# Terminase Minibinder: Reading an Interface Swap by Swap

The target is a terminase from Vibrio, possibly a single domain of it. Terminases are best known for packaging viral DNA. The binder is a 70-residue minibinder with two helices joined by a loop.

Target sequence: MARMRQPQNKPLLGKSGMKMWRRYAPLLPNQATESDWDLLENYCLQFAMNQQSASEIQEQGSTVTNGAGTRVQNPANAMFNATSKQIVVLAKELNLTALSQHRNQLESEEDDGFDA

The site is mostly helical. Target residues Leu12, Leu39, Leu45, Met49, Ala78 and Met79 give it a greasy character, while Asp36, Asp38, Glu56 and Glu93 add negative charge. Asn42 and Gln86 offer polar partners, and a short strand around Val64 to Asn66 lies alongside.

Starting binder: MTLGERLVLAYDRLEAAKERARRTSGSPVTPEVTRETQELIRVLIAYNRQVLRRDREARPAAGLGPRGSA

Computed backbone of the complex, before any changes:
Amino acid sequence: MARMRQPQNKPLLGKSGMKMWRRYAPLLPNQATESDWDLLENYCLQFAMNQQSASEIQEQGSTVTNGAGTRVQNPANAMFNATSKQIVVLAKELNLTALSQHRNQLESEEDDGFDA
Amino acid sequence: MTLGERLVLAYDRLEAAKERARRTSGSPVTPEVTRETQELIRVLIAYNRQVLRRDREARPAAGLGPRGSA
Repeated sequence: MARMRQPQNKPLLGKSGMKMWRRYAPLLPNQATESDWDLLENYCLQFAMNQQSASEIQEQGSTVTNGAGTRVQNPANAMFNATSKQIVVLAKELNLTALSQHRNQLESEEDDGFDA
Repeated sequence: MTLGERLVLAYDRLEAAKERARRTSGSPVTPEVTRETQELIRVLIAYNRQVLRRDREARPAAGLGPRGSA
């Protein structure tokens, strides 16, 4: 526990997914199960895909011209929508299990232990 | 093949399709990119359902009382 646990599929998380992992992994309590760690990794992955699809929509637009000259929906739209829904589900599950319980313990301790 | 392995494969296939689209098509979107995006979405959803199912099955205390969440 002295070092932060790493995700199993770290390359898939990319920069944005790893940012979320580093933010929330330390908040998991010592009794967190393997399922809790899998939930966090999946949350970070869905977040990473959501951010990447948002960037693609901003760069390309939500409607794009394909190679045949036809205007079609950007497939990033579907990725953004699907991952947005999965993020909500995973955030609720994480909040009901380990992160909410650990966060409540930290918030109830009003102290300067954070002094770094 | 496990769902985790399918996820890595689907991710790699989509990245390869995007690279081909940039180099050969002049469009950021091709039928291949669209198809591979839809496949990755399907795999992401399946993977998420598996992770959630395993988490619910690993909670002995959750099976003792009524569920308060929808």

Every structure and outcome here is computed by a structure prediction model; none has been tested in the laboratory. Each variant is built on the parent, the best design so far, and replaces it only if it is predicted to do better.

## S25T/Y47F/N48D

What happens when loop residue Ser25 becomes Thr, and helix 2 residues Tyr47 and Asn48 become Phe and Asp?

Prediction: The variant is predicted to bind more weakly, so the parent stays. In the parent, binder Tyr47 lies against target Asn42, and Asn48 hydrogen-bonds to target Asn42 and Gln86. The model places none of the new side chains reliably. Losing Tyr's polar hydroxyl beside Asn42 may hurt, but the swaps are not separated.

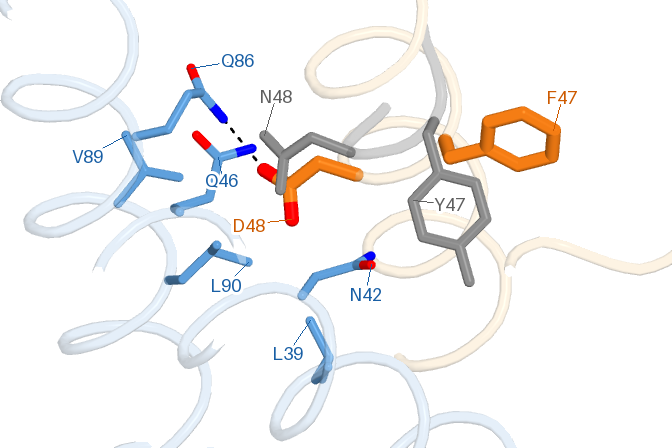
Close-up of Y47F and N48D, with the old side chains gray, the new ones orange and target residues including Asn42, Gln86 and Leu90 blue. Throughout, dashed lines are the polar contacts of just the one model drawn; the text counts only contacts that most of the models share.

## S27D/V29I

Both swaps sit in the binder's loop, beside the target's strand. Does a charge at 27 plus a larger side chain at 29 help?

Prediction: The modelled interaction gets weaker, and the parent is kept. Ser27 hydrogen-bonds to the backbone of target Thr65 and touches Asn66; Asp27 bonds to the backbone of Gly67 instead. Ile29 keeps Val29's contacts with target Val64 and Pro75. The altered polar contact at 27 is a possible cause, though not an isolated one.

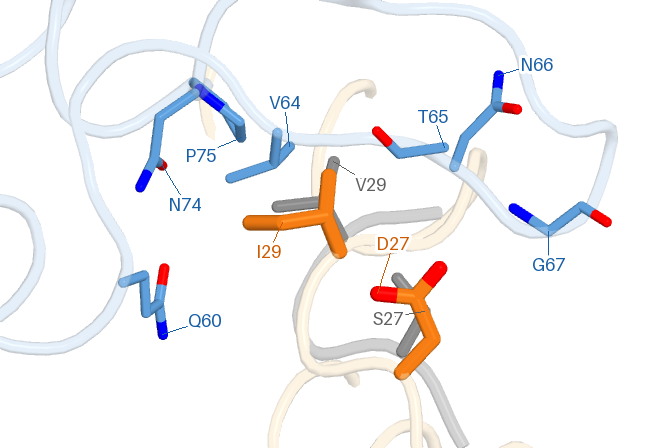
Close-up of S27D and V29I near target Val64, Thr65, Gly67 and Pro75.

## V33N/L52F/R56D

These three swaps are all on helix 2. How does the complex respond to a polar residue at 33, an aromatic at 52 and a reversed charge at 56?

Prediction: The variant is predicted to destabilize the complex badly, and the parent remains. Binder Leu52 rests on target Val89, Leu90 and Glu93; Val33 and Arg56 only graze Pro75 and Glu93. The new side chains have no dependable placement. Asp56 would bring negative charge towards Glu93, which probably does not help.

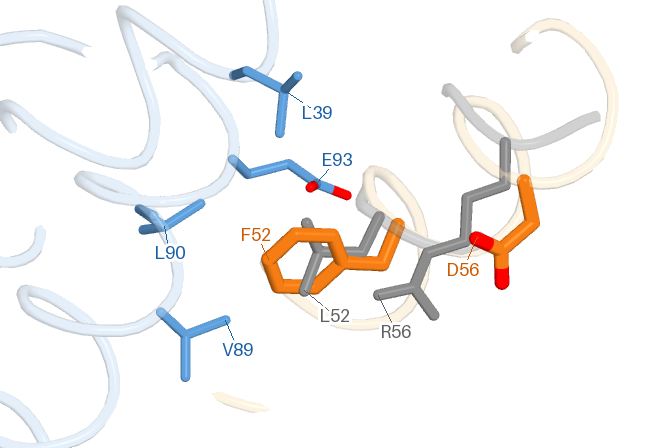
Close-up of L52F and R56D beside target Val89, Leu90 and Glu93.

## K18R/R54A/R59Y

Lys18 is on helix 1, Arg54 on helix 2 and Arg59 in the loop after it. Can one positive charge be exchanged for another while two are removed?

Prediction: The variant is predicted to impair binding, so nothing carries forward. In the parent, Lys18 forms a salt bridge with target Glu56 and Arg59 another with Glu93, while Arg54 lightly touches Ser35. The new contacts cannot be read with confidence. Tyr59 cannot replace Arg59's charge, a likely but unproven contributor.

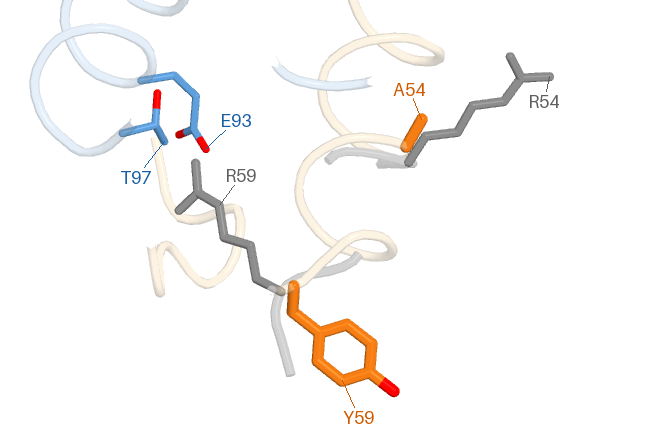
Close-up of R54A and R59Y with target Glu93 and Thr97.

## V8T/S25G/Q38R

Val8 sits on helix 1 against the target, Ser25 in the loop and Gln38 on helix 2. What does this trio do?

Prediction: This variant is predicted to bind more tightly, and all three swaps enter the new parent. The contacts do not explain why. Val8 rests on target Leu12, whereas Thr8 makes only slight contact with Asn9 and Leu12. Ser25 loses a faint touch on Gly67 as Gly, and position 38 has no steady target contact before or after.

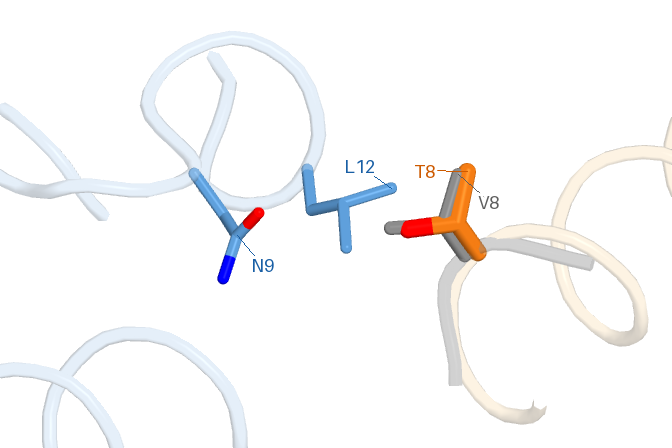
Close-up of V8T at target Asn9 and Leu12.

## L7M/I41V/R54L

Leu7 is on helix 1; Ile41 and Arg54 are on helix 2. Are these changes in hydrophobic shape, plus a lost charge, tolerated?

Prediction: The swaps are predicted to weaken binding, and the parent stands. Met7 keeps target Leu45 but loses Leu12. Val41 keeps Met79 but loses Ala78, perhaps because it is smaller than Ile. Leu54 still only brushes Ser35, and a new contact between binder Ile45 and target Ala82 does not rescue the variant.

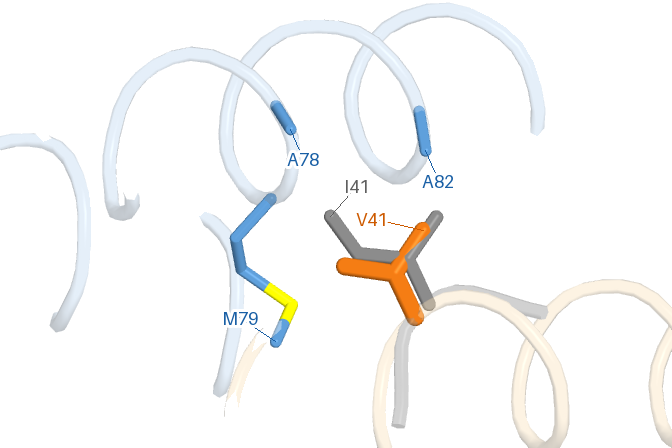
Close-up of I41V beside target Ala78, Met79 and Ala82.

## T8V/R54K/S69A

Here Thr8 returns to Val, Arg54 becomes Lys with its charge kept, and Ser69, near the chain's end, becomes Ala. Does the prediction move?

Prediction: Hardly at all: binding is predicted to be about as strong as before, and the parent stays. Val8 touches target Asn9 and Leu12 as lightly as Thr8 does, Lys54 brushes Ser35 just as Arg54 does, and position 69 has no steady target contact.

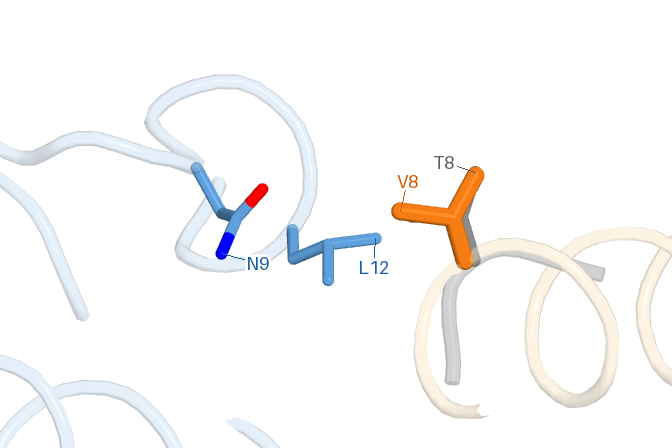
Close-up of T8V with target Asn9 and Leu12.

## L44Y/V51R

Both residues lie on the target-facing side of helix 2. Could a larger aromatic at 44 and a positive charge at 51 find better partners?

Prediction: The variant is predicted to weaken binding greatly, so the parent is kept. Leu44 contacts target Leu45 and Met79; Tyr44 shifts to Gln46 and Met49. Arg51 gains a salt bridge with Asp38 but gives up Leu39. Elsewhere, binder Tyr11 loses Met49 and Leu52 loses Val89. The new salt bridge apparently does not repay the lost hydrophobic contact.

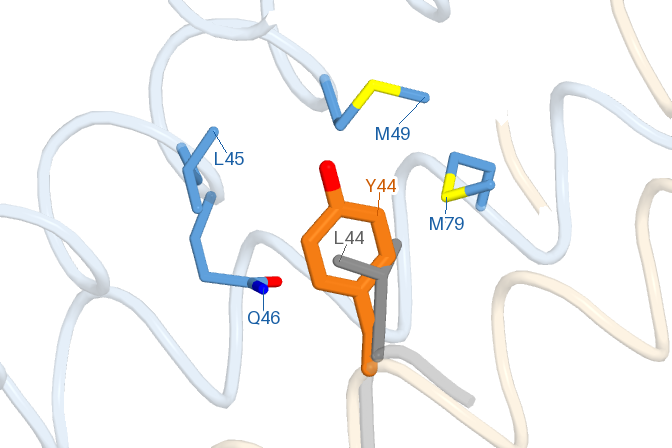
Close-up of L44Y among target Leu45, Gln46, Met49 and Met79.

## K18E/N48Q/S69K

Lys18 on helix 1 reverses its charge, Asn48 on helix 2 grows longer, and Ser69 gains a charge. What follows?

Prediction: The modelled interaction gets much weaker, and the parent remains. Lys18 pairs with target Glu56, and Asn48 hydrogen-bonds to Asn42 and Gln86. None of the replacements is placed reliably. Glu18 would set negative against negative at Glu56, a plausible cause, although Gln48 may also contribute.

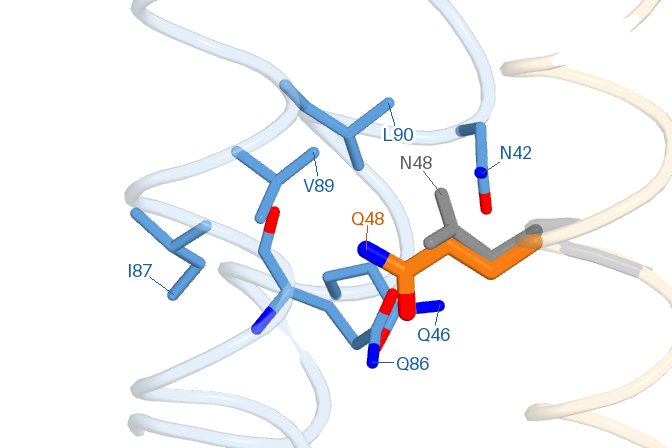
Close-up of N48Q, laid onto the earlier design's pose, near target Asn42, Gln86 and Leu90.

## R54E/P66A

Arg54 lies at the edge of the contact on helix 2; Pro66 is in the tail. Does reversing the charge at 54 matter?

Prediction: The variant is predicted to impair binding, and the parent is unchanged. Arg54 lightly touches target Ser35, while Glu54 comes close to Asp38, which has the same charge. Repulsion there is the likelier explanation, since position 66 has no steady target contact with either residue.

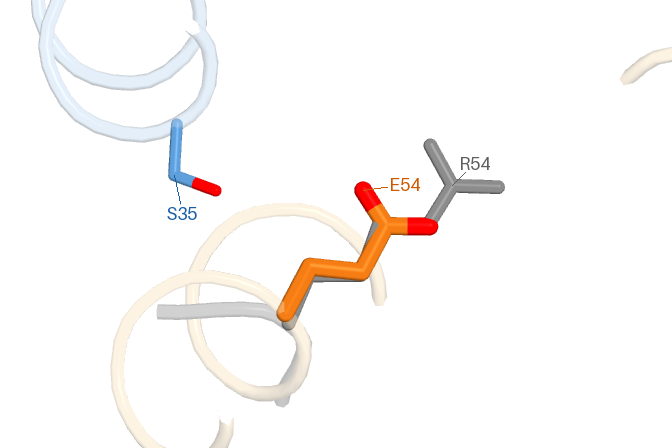
Close-up of R54E beside target Ser35.

## L7M/Y11F/L44V

Leu7 and Tyr11 share helix 1, and Leu44 faces them from helix 2. Can three conservative-looking swaps keep this hydrophobic patch intact?

Prediction: No; they are predicted to destabilize the complex severely, and the parent stays. Leu7 covers target Leu12 and Leu45, Tyr11 covers Leu12 and Met49, and Leu44 covers Leu45 and Met79. The model settles on no clear placement for the new side chains. Val44's smaller size may leave less contact, but the trio cannot be untangled.

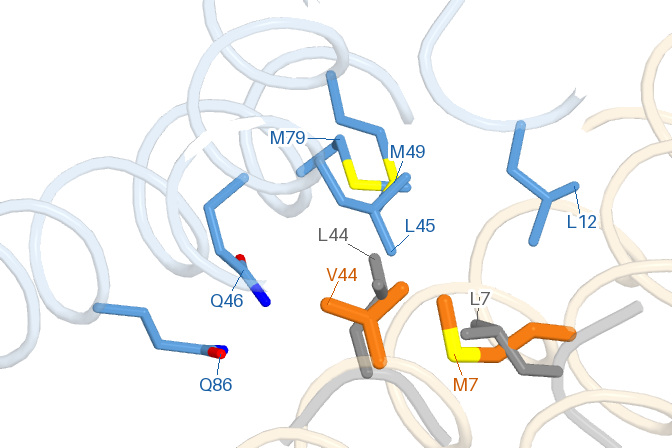
Close-up of L7M and L44V around target Leu12, Leu45, Met49 and Met79.

## L7E/V51P

Leu7 on helix 1 becomes charged, and Val51 on helix 2 becomes Pro. How costly are these swaps?

Prediction: The pair is predicted to weaken binding drastically, so the parent is retained. Leu7 contacts target Leu12 and Leu45, and Val51 contacts Asp38 and Leu39; neither replacement has a trustworthy position. Proline commonly disrupts helices, which may matter here, as may a charge facing leucines.

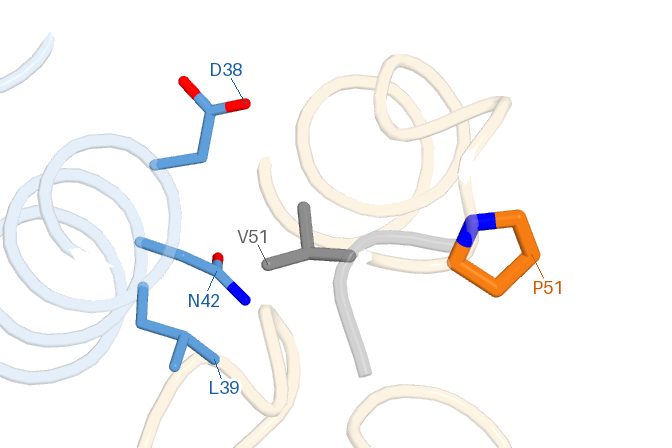
Close-up of V51P, laid onto the earlier design's pose, near target Asp38, Leu39 and Asn42.

## Y11H/G68S

Tyr11 faces the target from helix 1, while Gly68 lies in the tail. Is a smaller, more polar ring acceptable at 11?

Prediction: Yes; the variant is predicted to improve binding, and both swaps join the new parent. His11 keeps target Leu12 but loses Met49, and position 68 gives up a faint touch on Gln31. With contacts lost rather than gained, the interface does not explain the improvement.

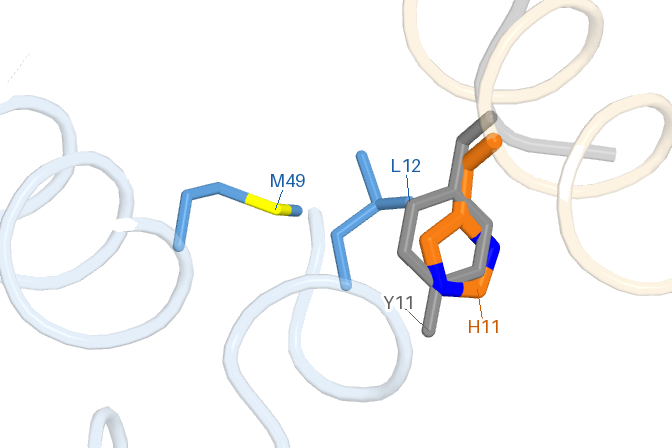
Close-up of Y11H with target Leu12 and Met49.

## V29P/G63E

Val29 is in the loop against the target's strand; Gly63 is in the tail. Does a rigid proline suit position 29?

Prediction: The variant is predicted to bind far more weakly, and the parent stays. Pro29 still touches target Val64 and Pro75, yet its neighbors suffer: Ser27 loses the Thr65 backbone hydrogen bond and Asn66, and Pro28 loses Gln60. Proline's rigidity may disturb the loop. His11 regains Met49, and position 63 has no steady contact.

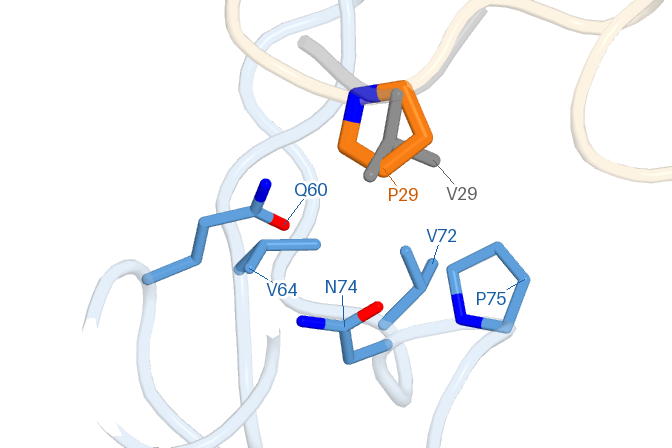
Close-up of V29P around target Gln60, Val64 and Pro75.

## S27G/R54V/L64Q

What if loop residue Ser27 loses its side chain, Arg54 on helix 2 becomes hydrophobic and Leu64 in the tail becomes polar?

Prediction: The combination is predicted to weaken binding, and the parent is kept. Gly27 has no side chain to hydrogen-bond to the backbone of target Thr65, and contact with Asn66 goes too. That is the clearest loss: Val54 still grazes Ser35, and position 64 has no steady target contact.

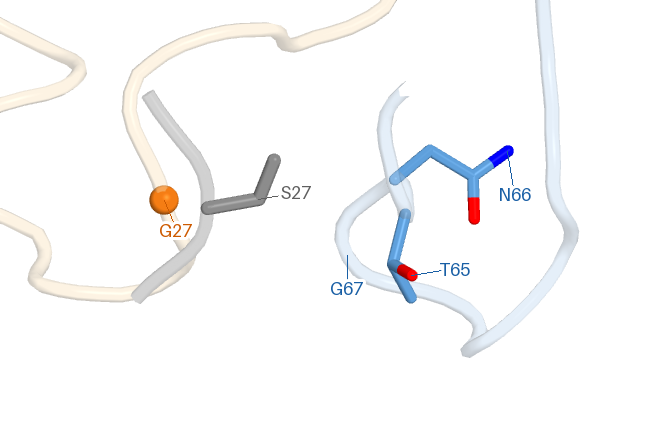
Close-up of S27G at target Thr65, Asn66 and Gly67.

## K18L/L44I/N48E

Lys18 on helix 1 loses its charge, Leu44 on helix 2 changes shape, and nearby Asn48 gains a negative charge. Can the interface absorb all this?

Prediction: The modelled interaction gets very much weaker, so the parent remains. Lys18 bridges to target Glu56, Leu44 covers Leu45, Met49 and Met79, and Asn48 hydrogen-bonds to Asn42 and Gln86. No replacement is confidently placed. Leu18 cannot form the salt bridge, one likely loss among several.

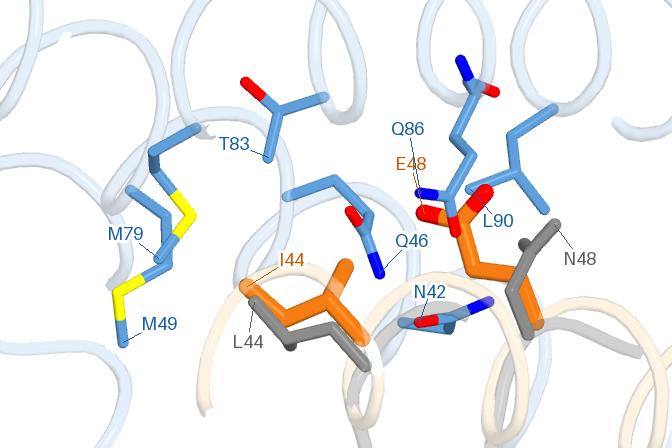
Close-up of L44I and N48E, laid onto the earlier design's pose, near target Asn42, Met49, Met79 and Gln86.

## L7F/Y47H/V51P

Position 7 gains an aromatic ring, while on helix 2 Tyr47 becomes His and Val51 becomes Pro. Do new contacts make up for the changes?

Prediction: They do not; the variant is predicted to destabilize the complex strongly, and the parent holds. Phe7 keeps target Leu12 and Leu45 and adds Met49. His47 hydrogen-bonds to Asn42 through both backbone and side chain. Pro51, however, loses Asp38, and may disturb the helix. Binder Asp55 also moves away from like-charged Asp36.

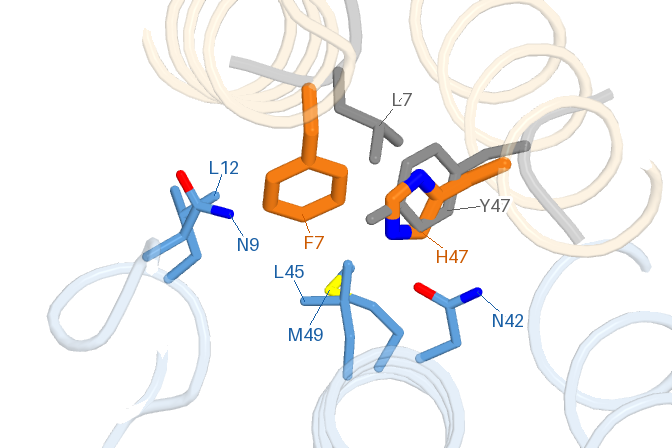
Close-up of L7F and Y47H with target Leu12, Asn42, Leu45 and Met49.

## R23E/E36N/I41L

Arg23 on helix 1 and Glu36 on helix 2 lack steady target contact, whereas Ile41 faces the target. What does this set change?

Prediction: The variant is predicted to strengthen binding, and all three swaps carry forward. Leu41 keeps target Ala78 and Met79. Around it, Leu40 gains Met49, Leu44 gains Gln46 but loses Met79, and Tyr47 gains Leu45; Leu7 loses Leu45 and Leu52 loses Glu93. This mixed exchange does not show which swap helps.

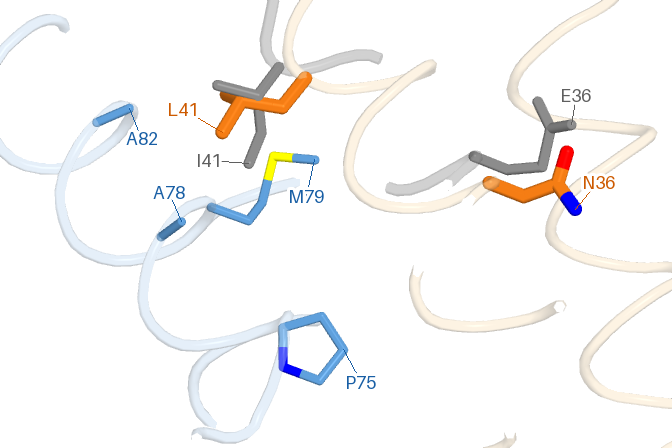
Close-up of E36N and I41L near target Pro75, Ala78, Met79 and Ala82.

## L40M/N48D/R67N

Leu40 and Asn48 are on helix 2, and Arg67 is in the tail. Can Met and Asp serve at the first two positions?

Prediction: The variant is predicted to bind much more weakly, and the parent stays. Met40 keeps target Met49 and Met79. Asp48 keeps a hydrogen bond to Gln86 but loses the one to Asn42, and Arg67's light touch on Asn95 disappears. The lost Asn42 bond is a plausible cause, though other contacts also shift.

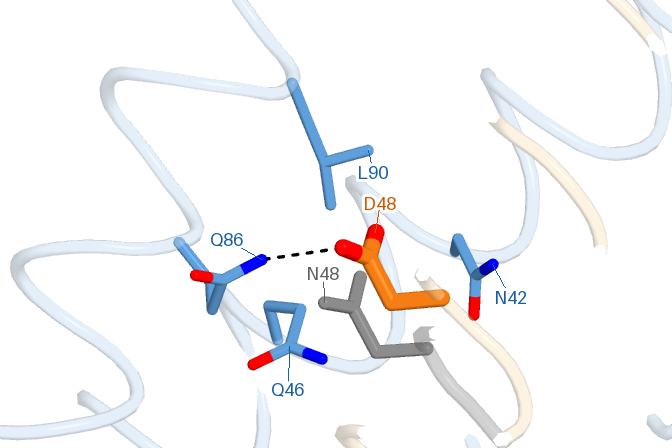
Close-up of N48D with target Asn42, Gln86 and Leu90.

## The best design

The parent left standing is the one completed by R23E/E36N/I41L. It also carries V8T/S25G/Q38R and Y11H/G68S, and is predicted to bind far more tightly than the starting binder.

Final binder: MTLGERLTLAHDRLEAAKERARETGGSPVTPEVTRNTRELLRVLIAYNRQVLRRDREARPAAGLGPRSSA

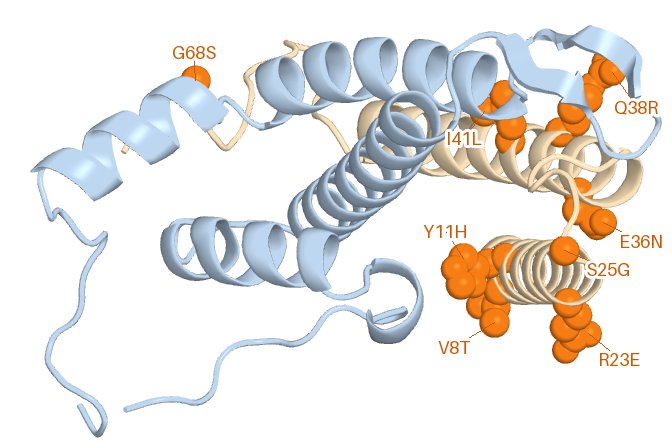
The whole final complex, with the target pale blue, the binder pale orange and side chains that differ from the start shown as orange spheres.

## What this target wants from a binder

The predictions favor a hydrophobic face built from binder Leu7, Leu40, Leu41, Leu44 and Val51, set against target Leu12, Leu39, Leu45, Met49, Ala78 and Met79. Every replacement tried at 7, 44 and 51 comes out worse, always in company with other swaps. At 41, Leu appears in an improved variant and Val in a weakened one.

They also favor Asn48, which reaches target Asn42 and Gln86: Asp, Gln and Glu all appear in weaker variants. Tyr47 beside Asn42 is likewise best left alone. In the loop, Ser27 suits the Thr65 backbone, and Val29 is preferred over Ile or Pro.

Positive charge suits positions 18 and 59, opposite Glu56 and Glu93, though even K18R appears in a weaker variant. At 54, Lys matches Arg, while Glu is best avoided near Asp38. Position 8 accepts Thr or Val, and His is favored at 11.

Above all, the predictions advise against proline at 29 or 51, and against added negative charge facing the target's acidic residues. Most swaps are tested together, so these remain leanings rather than rules.